# Side-chain edits to a minibinder against a DUF19 domain-containing protein

The target was a DUF19 domain-containing protein from a Pseudobdellovibrionaceae bacterium, possibly a single domain of it: MRSIKLYVLLFSLVIQSTTQALAAAKSSVSTAEKCLNVSTNLTVDCMNRHLQPKTLTSCYKLSETIYSNQSKENVKNYCFYSISEFPTLIACVDSAKKFYLGENKDQALFECVRQFASSITVNQCMKMSKMMTFKEKSNYLARHCANL

The starting design was an 84-residue minibinder: MKKEQKKIIRKGIDKLNSSKEERIELDKDKLVNKDFLALFPKEGDSYYDNFYYQGRWYIIQYNEKKDKVYVYPNTGGKLVWDKK

In silico complex, binder last:
Amino acid sequence: MRSIKLYVLLFSLVIQSTTQALAAAKSSVSTAEKCLNVSTNLTVDCMNRHLQPKTLTSCYKLSETIYSNQSKENVKNYCFYSISEFPTLIACVDSAKKFYLGENKDQALFECVRQFASSITVNQCMKMSKMMTFKEKSNYLARHCANL
Amino acid sequence: MKKEQKKIIRKGIDKLNSSKEERIELDKDKLVNKDFLALFPKEGDSYYDNFYYQGRWYIIQYNEKKDKVYVYPNTGGKLVWDKK
């Protein structure tokens, strides 16, 4: 009789804990997708209130929990442009390469060049132009690099 | 961009979004320098670039002839990268 009551109590605690963890995970994913489906201004406020990733790594990890590729990339844009502060060009470039879409990667690489414009070398700049997905953007950056 | 230039642009976007204006003029003297215009493609009298803020893209336009800087929503989603 005591063992049966103990099993029921332990089983209920396990179910409750598992249910709470699952609900929290579903809530975070659902909130991120809802935030991305509202207007742009409400999206930012929504993300700031309900998605509190403290680091770029945790923010990108959150993006990988989203099913829609478009929504995944939109969260990566939020991560890159709203949370990150890059200590070095290399850190910025490594973060830019986390984008799945070449257009987003190339835009992020341009931002890295602009952020580090006072310290970037011709060789670093040319190396970044070769990372570009789109040839016209690669050529545009390479021309900029040549005038450094 | 430097942090101070980004703050000026963000403040202008906040004003844009709280008003009915189609564009907001930014403080050109605090924004425009060699580093600011780096990688801004030129078309006609103006330099253009994208600026990301709060989940949305905006156009930053420096009109060289008027010597003025504007910010407005990017409704097209593309940058002008190559000039002929």

The site was almost entirely helical. Binder Leu39 lay against a largely hydrophobic patch of target Phe110, Val113, Tyr140, Leu141 and His144, and binder Trp81 met target Phe110, Lys137 and Tyr140. Binder Tyr52 rested on target Asn77, Tyr78 and Tyr81, with binder Trp57 reaching target Tyr81 and Gln107. Salt bridges joined binder Lys6 to target Glu111 and binder Asp49 to target Arg114.

All structures and binding outcomes described here were predicted computationally, and none was measured. Each mutant was compared with the parent, the best design up to that point, and edited positions always belong to the binder.

## Leu39→Gln

Leu39→Gln was strongly disfavored by the calculation. The loop leucine had covered the patch around target Phe110, Val113 and Leu141, whereas the mutant could not be placed reliably. Glutamine is of similar size, but its amide needs hydrogen-bond partners, which this surface probably supplied poorly.

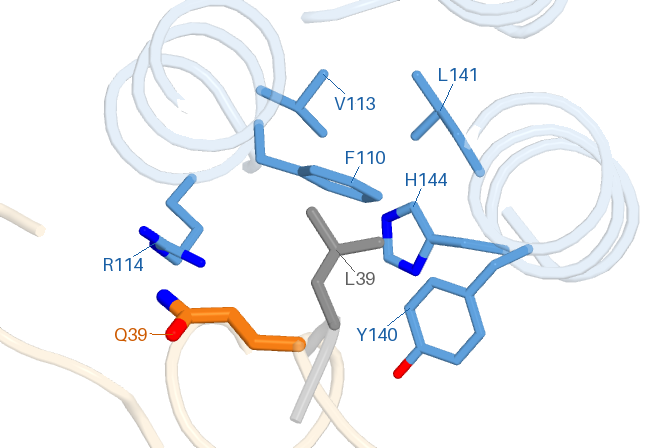
Leu39→Gln beside target Phe110, Val113, Tyr140, Leu141 and His144, with the old side chain gray, the new one orange and target residues blue. Here and below, any dashes link polar atoms that lie close in one sampled model; the text goes by what most predictions agree on, which may be fewer bonds.

## Leu39→Ala/Leu79→Val

Leu39→Ala/Leu79→Val scored far below the parent. Both edits shortened a nonpolar loop residue, one facing the target's Phe110 patch and the other its Gln107, and no dependable complex emerged. Lost packing was a plausible cause, though it could not be assigned to either position.

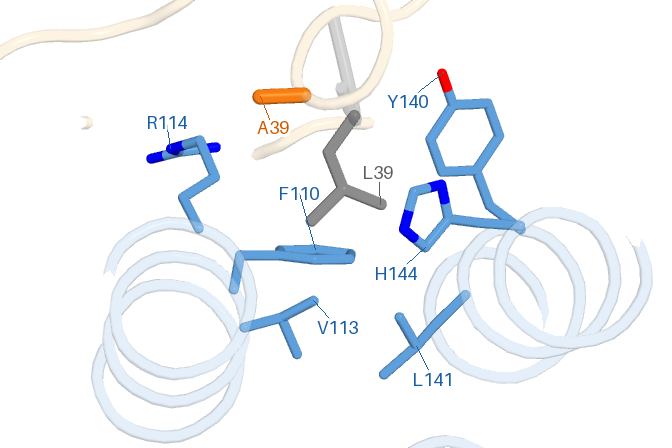
Leu39→Ala, laid onto the parent's pose, near target Phe110, Val113, Tyr140 and Leu141.

## Tyr52→Gln/Gln54→Met

The Tyr52→Gln/Gln54→Met mutant was much less likely to bind, by the model. Tyr52, on the second strand, had lain against target Asn77, Tyr78 and Tyr81, and loop residue Gln54 against target Val44. Methionine might suit a valine neighbor, but it arrived together with the loss of an aromatic ring, and the binding mode became uncertain.

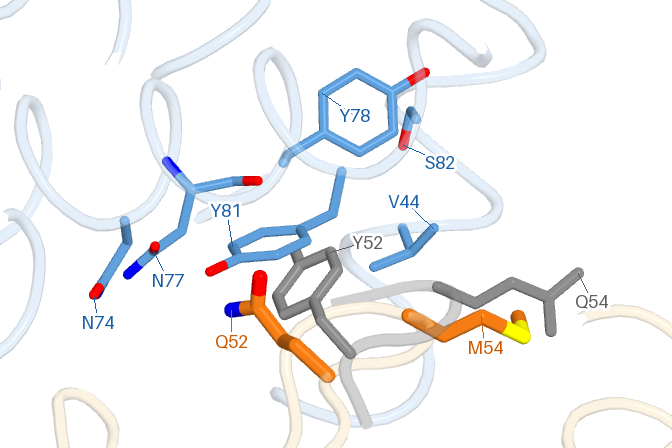
Tyr52→Gln/Gln54→Met with target Val44, Asn77, Tyr78 and Tyr81.

## Tyr52→Val/Leu79→Asn

Tyr52→Val/Leu79→Asn was predicted to be very harmful. Valine offered little surface to target Tyr78 and Tyr81, while asparagine replaced the hydrocarbon resting on target Gln107 with a short polar group. Either could have contributed to the absence of a credible pose.

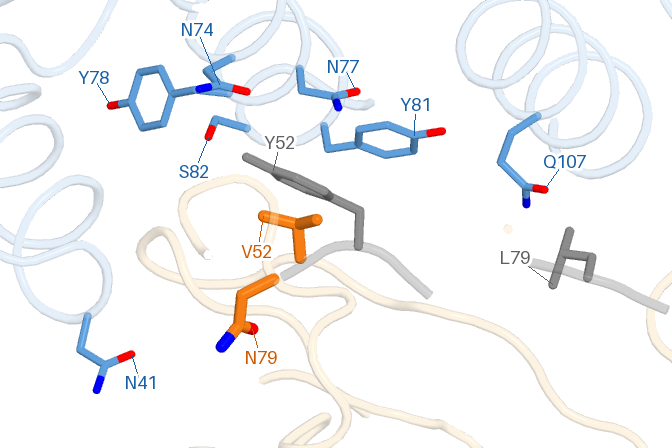
Tyr52→Val/Leu79→Asn with target Asn77, Tyr78, Tyr81 and Gln107.

## Tyr52→Leu

Tyr52→Leu alone also scored far below the parent. Its position on the target was unresolved, showing that replacing this tyrosine was enough to upset the modelled complex. Since leucine is hydrophobic too, target Asn77, Tyr78 and Tyr81 seemed to need something more specific, such as the flat ring or its hydroxyl.

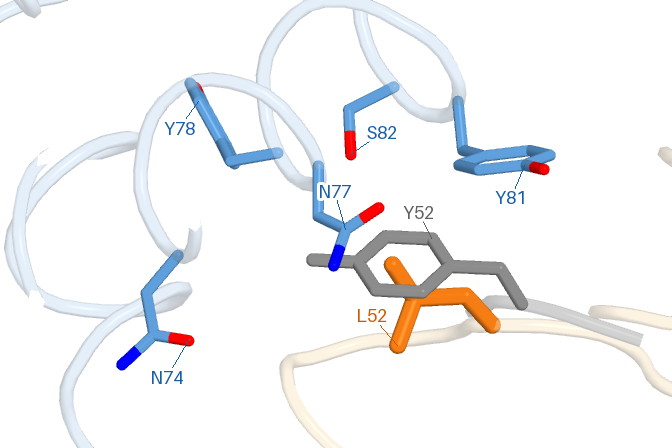
Tyr52→Leu facing target Asn77, Tyr78 and Tyr81.

## Leu39→His/Asp49→Lys

The calculation heavily disfavored Leu39→His/Asp49→Lys. A polar ring replaced the leucine on the hydrophobic patch, and a positive charge replaced the second-strand aspartate paired with target Arg114. Poor burial and charge repulsion were both possible, but with no trustworthy pose and simultaneous edits they could not be separated.

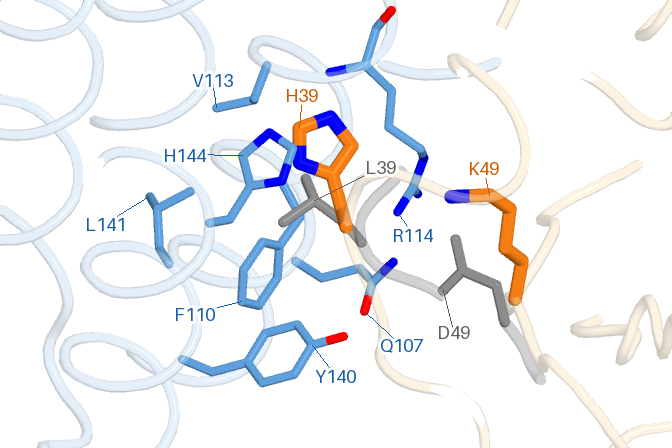
Leu39→His/Asp49→Lys, laid onto the parent's pose, near target Phe110, Val113, Arg114 and Tyr140.

## Asn50→Ser

Asn50→Ser was predicted to be harmful. This second-strand asparagine had only grazed target Gln107, yet the serine mutant lacked a well-defined pose. The longer amide may have helped to reach the glutamine or organize the strand, although so light a contact hardly explained the result.

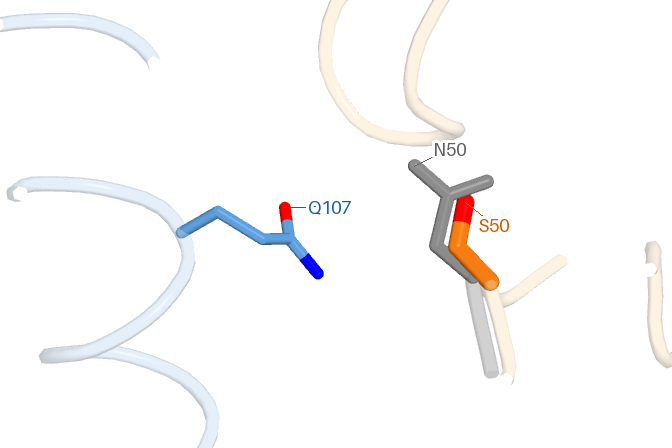
Asn50→Ser beside target Gln107.

## Asp49→Pro

With Asp49→Pro, the design was less likely to bind, by the model. Proline removed the carboxylate that had paired with target Arg114, and no reliable arrangement was found. It also lacks a backbone NH, so distortion of the strand may have added to the lost salt bridge.

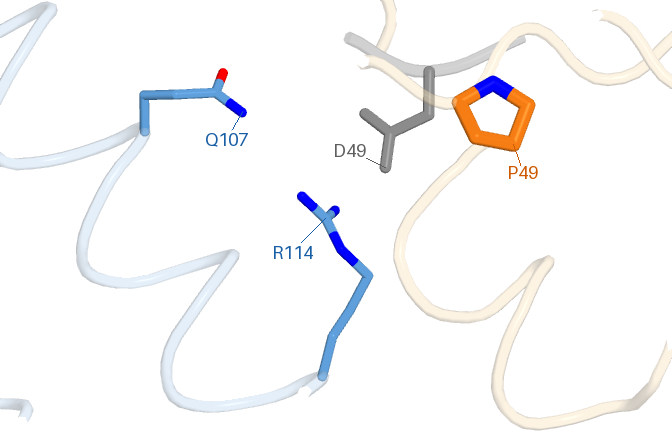
Asp49→Pro, laid onto the parent's pose, near target Gln107 and Arg114.

## Asp49→His

Asp49→His scored far below the parent. Histidine fits a strand more readily than proline, but this mutant could not be positioned with confidence either. Every replacement at position 49 had removed the negative charge, suggesting that pairing with target Arg114 mattered. The starting design was still the parent.

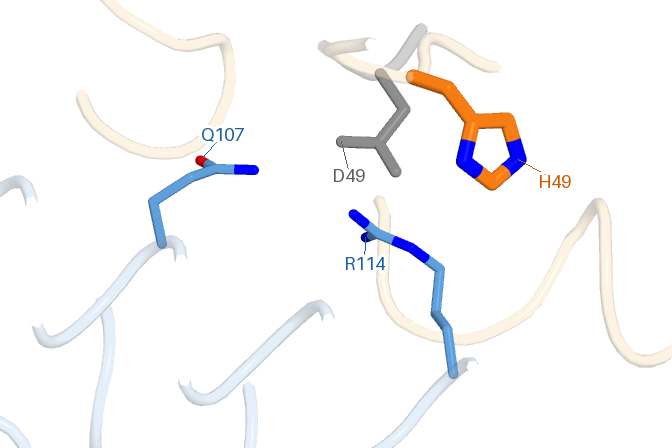
Asp49→His, laid onto the parent's pose, near target Gln107 and Arg114.

## Glu22→Lys/Ala38→Ser

Glu22→Lys/Ala38→Ser was favored by the calculation and became the parent. Loop position 22 had no lasting target contact before or after. In the second helix, Ala38 had brushed target Arg114 and His144, whereas Ser38 formed a backbone hydrogen bond with target Tyr140, and binder Leu39 lost contact with target Leu141. The gain might have reflected this local adjustment or the charge reversal, as neither edit was tested alone.

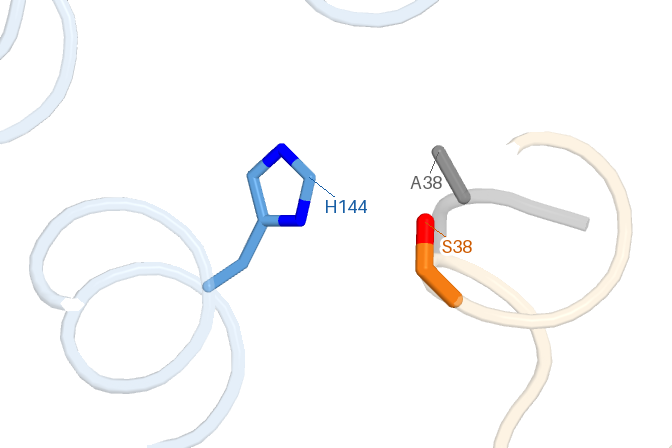
Ala38→Ser beside target His144.

## Leu79→Phe

Leu79→Phe was predicted to be harmful. The loop phenylalanine kept the contact with target Gln107 and reached target Glu103, while binder Lys3 gained a salt bridge to target Glu85. However, binder Ser38 lost its hydrogen bond to target Tyr140, and binder Asp82 left target Glu103. The bulkier ring may have shifted the binder to an inferior fit.

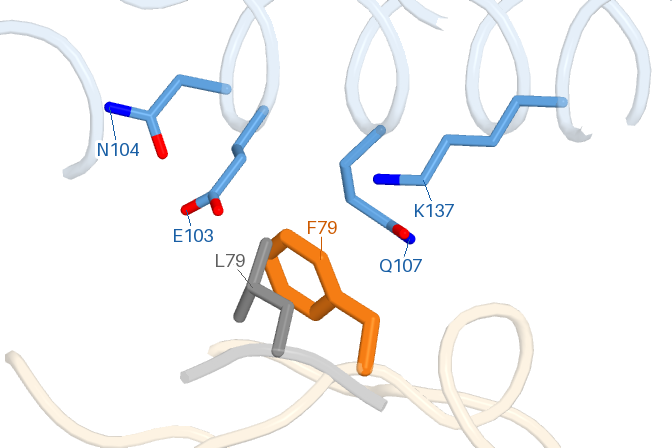
Leu79→Phe among target Glu103, Asn104, Gln107 and Lys137.

## Phe40→Asp/Gly55→Ile

The calculation strongly disfavored Phe40→Asp/Gly55→Ile. Loop residue Phe40 had leaned on target Arg114 and made a backbone hydrogen bond to target Tyr140, while Gly55 had no regular partner. The mutant gave no convincing complex. Aspartate might have paired with the arginine, but it sacrificed the ring, and isoleucine may have strained the other loop.

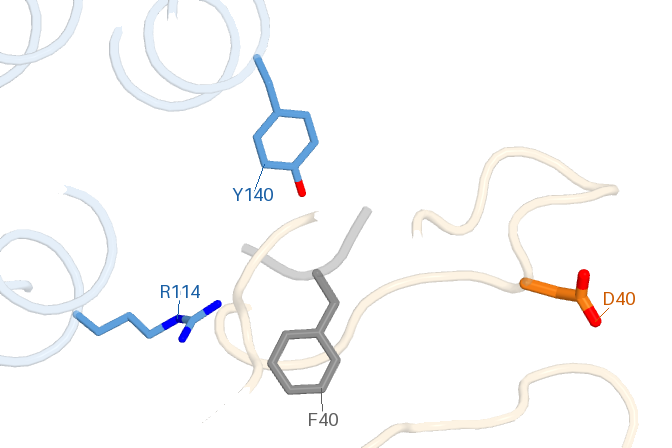
Phe40→Asp, laid onto the parent's pose, near target Arg114 and Tyr140.

## Met1→Leu

Met1→Leu scored below the parent. The N-terminal methionine had lightly touched target Arg114, and leucine made equally marginal contact with target Arg114 and Gln115. These contacts did not account for the decline.

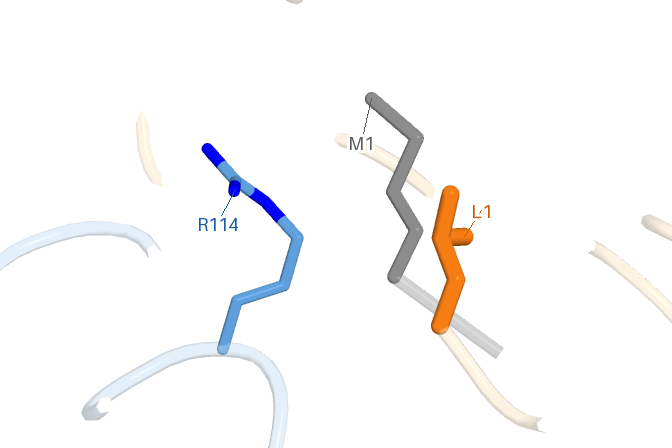
Met1→Leu near target Arg114.

## Leu39→Tyr

The Leu39→Tyr mutant was less likely to bind, by the model. In this parent, leucine contacted target Val113, Arg114 and His144. Tyrosine kept those contacts, added target Phe110 and hydrogen-bonded to the histidine. Its ring apparently suited the patch better than the earlier replacements, since a pose survived, but the added contacts did not outweigh what may have been leucine's better shape.

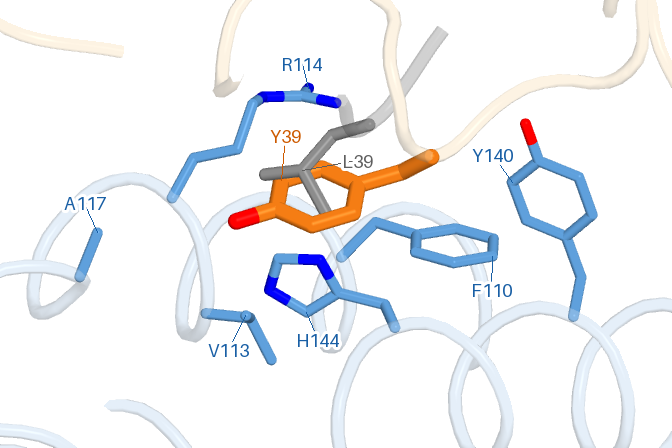
Leu39→Tyr against target Phe110, Val113, Arg114, Tyr140 and His144.

## Gly55→Leu

Gly55→Leu was predicted to be very harmful. Although the glycine made no persistent target contact, replacing it was sufficient to leave the pose undetermined. The loop leading into the third strand may have required backbone angles that glycine adopts easily, or lacked room for a side chain. Either would also fit the earlier isoleucine mutant.

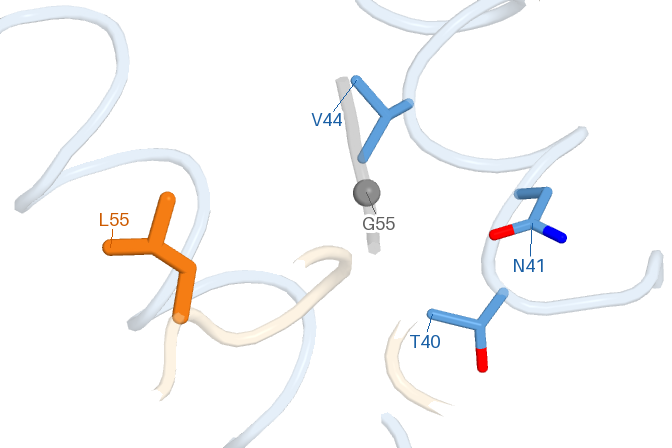
Gly55→Leu, laid onto the parent's pose, near target Thr40, Asn41 and Val44.

## Glu43→Lys

Glu43→Lys scored above the parent and was carried forward. Neither residue at this first-strand position engaged the target consistently, so the contacts offered no explanation, and an effect of overall charge was only a possibility. The hydrogen bond from binder Ser38 to target Tyr140 disappeared, suggesting that it was dispensable.

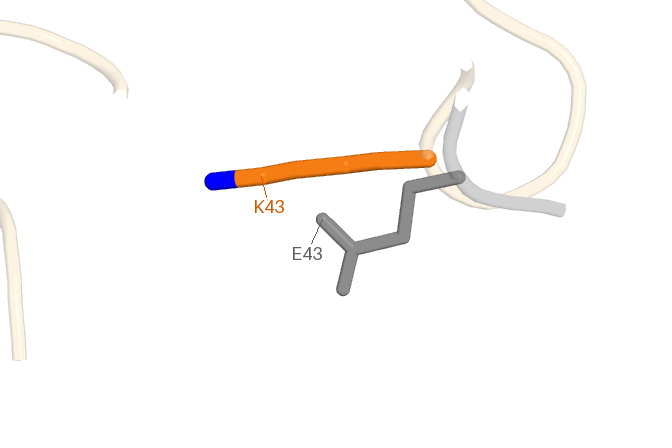
Glu43→Lys, with no target residue close enough to be drawn.

## Thr75→Glu

Thr75→Glu was predicted to be harmless, scoring about level with the parent, and was not retained. This loop position stayed clear of the target with either side chain, which probably let it accept a negative charge.

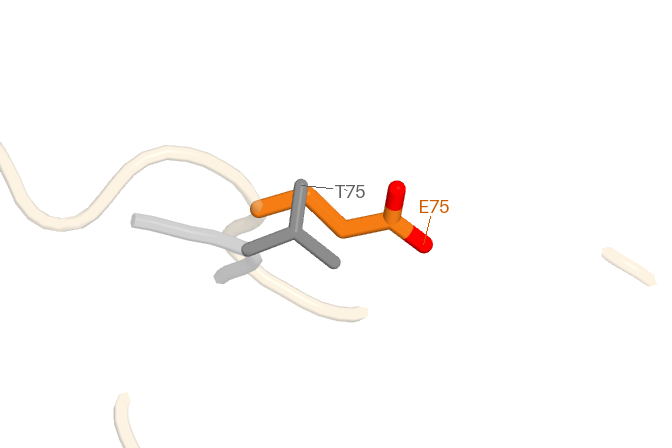
Thr75→Glu, with no target residue within drawing range.

## Phe40→Leu/Leu79→Phe

Phe40→Leu/Leu79→Phe was much less likely to bind, by the model. Phe40 had packed against target Phe110, whereas leucine only skimmed target Arg114 and Tyr140. Position 79 stayed on target Gln107. Binder Leu39 gained target Tyr140 and Leu141, and binder Arg56 gained target Asn41, but binder Asn50 and Asp82 lost target Gln107 and Glu103, respectively. Leu79→Phe had already been unfavorable in an earlier parent, so the missing ring at position 40 may have been only part of the cause.

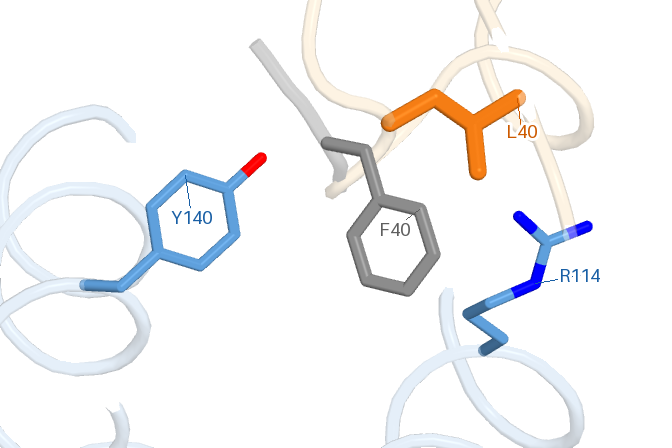
Phe40→Leu near target Arg114 and Tyr140, with the parent laid onto the mutant's pose.

## Pro41→Lys

Pro41→Lys was strongly favored by the calculation and was kept. The first-strand proline had rested on target Tyr140, while lysine formed a salt bridge with target Glu136. Binder Lys6 regained its pairing with target Glu111 and binder Leu39 contacted target Tyr140, although binder Phe40 left target Phe110. The new charge pair probably helped, perhaps along with a less constrained backbone.

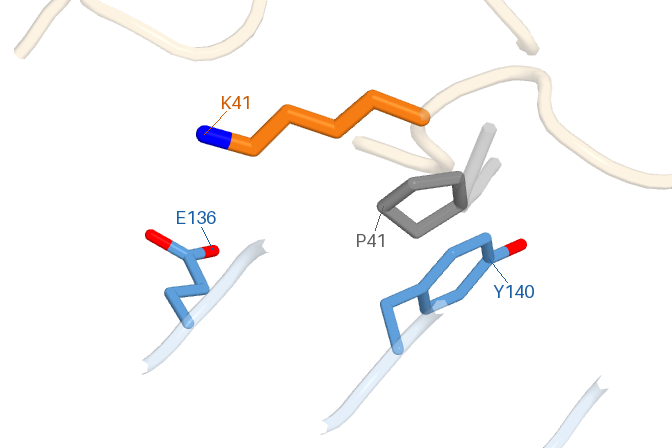
Pro41→Lys with target Glu136 and Tyr140.

## The resulting design and the target's preferences

The best design carried Glu22→Lys/Ala38→Ser/Pro41→Lys/Glu43→Lys, scored far above the start and had a confidently predicted interface: MKKEQKKIIRKGIDKLNSSKEKRIELDKDKLVNKDFLSLFKKKGDSYYDNFYYQGRWYIIQYNEKKDKVYVYPNTGGKLVWDKK

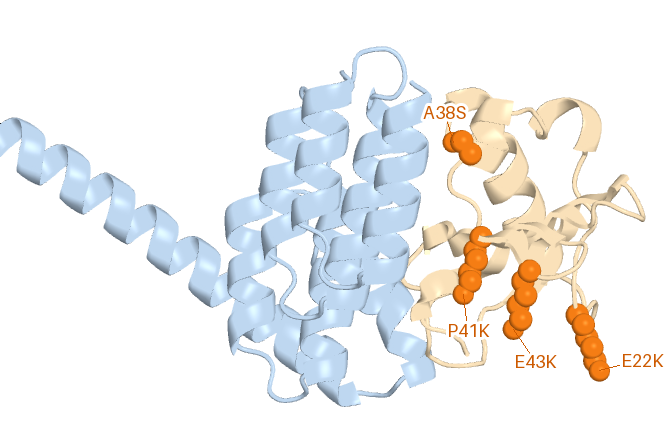
The final complex, with the target pale blue, the binder pale orange and side chains that differ from the start as orange spheres.

The predictions favored a binder anchored by Leu39 on the target patch around Phe110, Val113, Tyr140 and His144, and by Tyr52 against target Asn77, Tyr78 and Tyr81. The first site preferred a medium-sized aliphatic side chain. The second preferred tyrosine, which in the final model also hydrogen-bonded to the backbone of target Tyr78. Binder Trp57 and Trp81 supplied further aromatic packing but were never varied.

Around these anchors, the calculations favored complementary charges: an acid at binder position 49 for target Arg114 and a lysine at 41 for target Glu136. Salt bridges from binder Lys6 to target Glu111 and binder Asp82 to target Lys137 were present but untested. Target Gln107 was best served by binder Asn50, which hydrogen-bonded to it in the final model, and by binder Leu79. Keeping binder Gly55 was also favored, as was Phe40, though the latter was only ever replaced alongside another edit.

The predictions argued against polar or larger residues at binder position 39, losing the ring at 52 or the charge at 49, and adding bulk at 55 or 79. Extra contacts alone were a poor guide, since mutants that gained them could still score below their parent.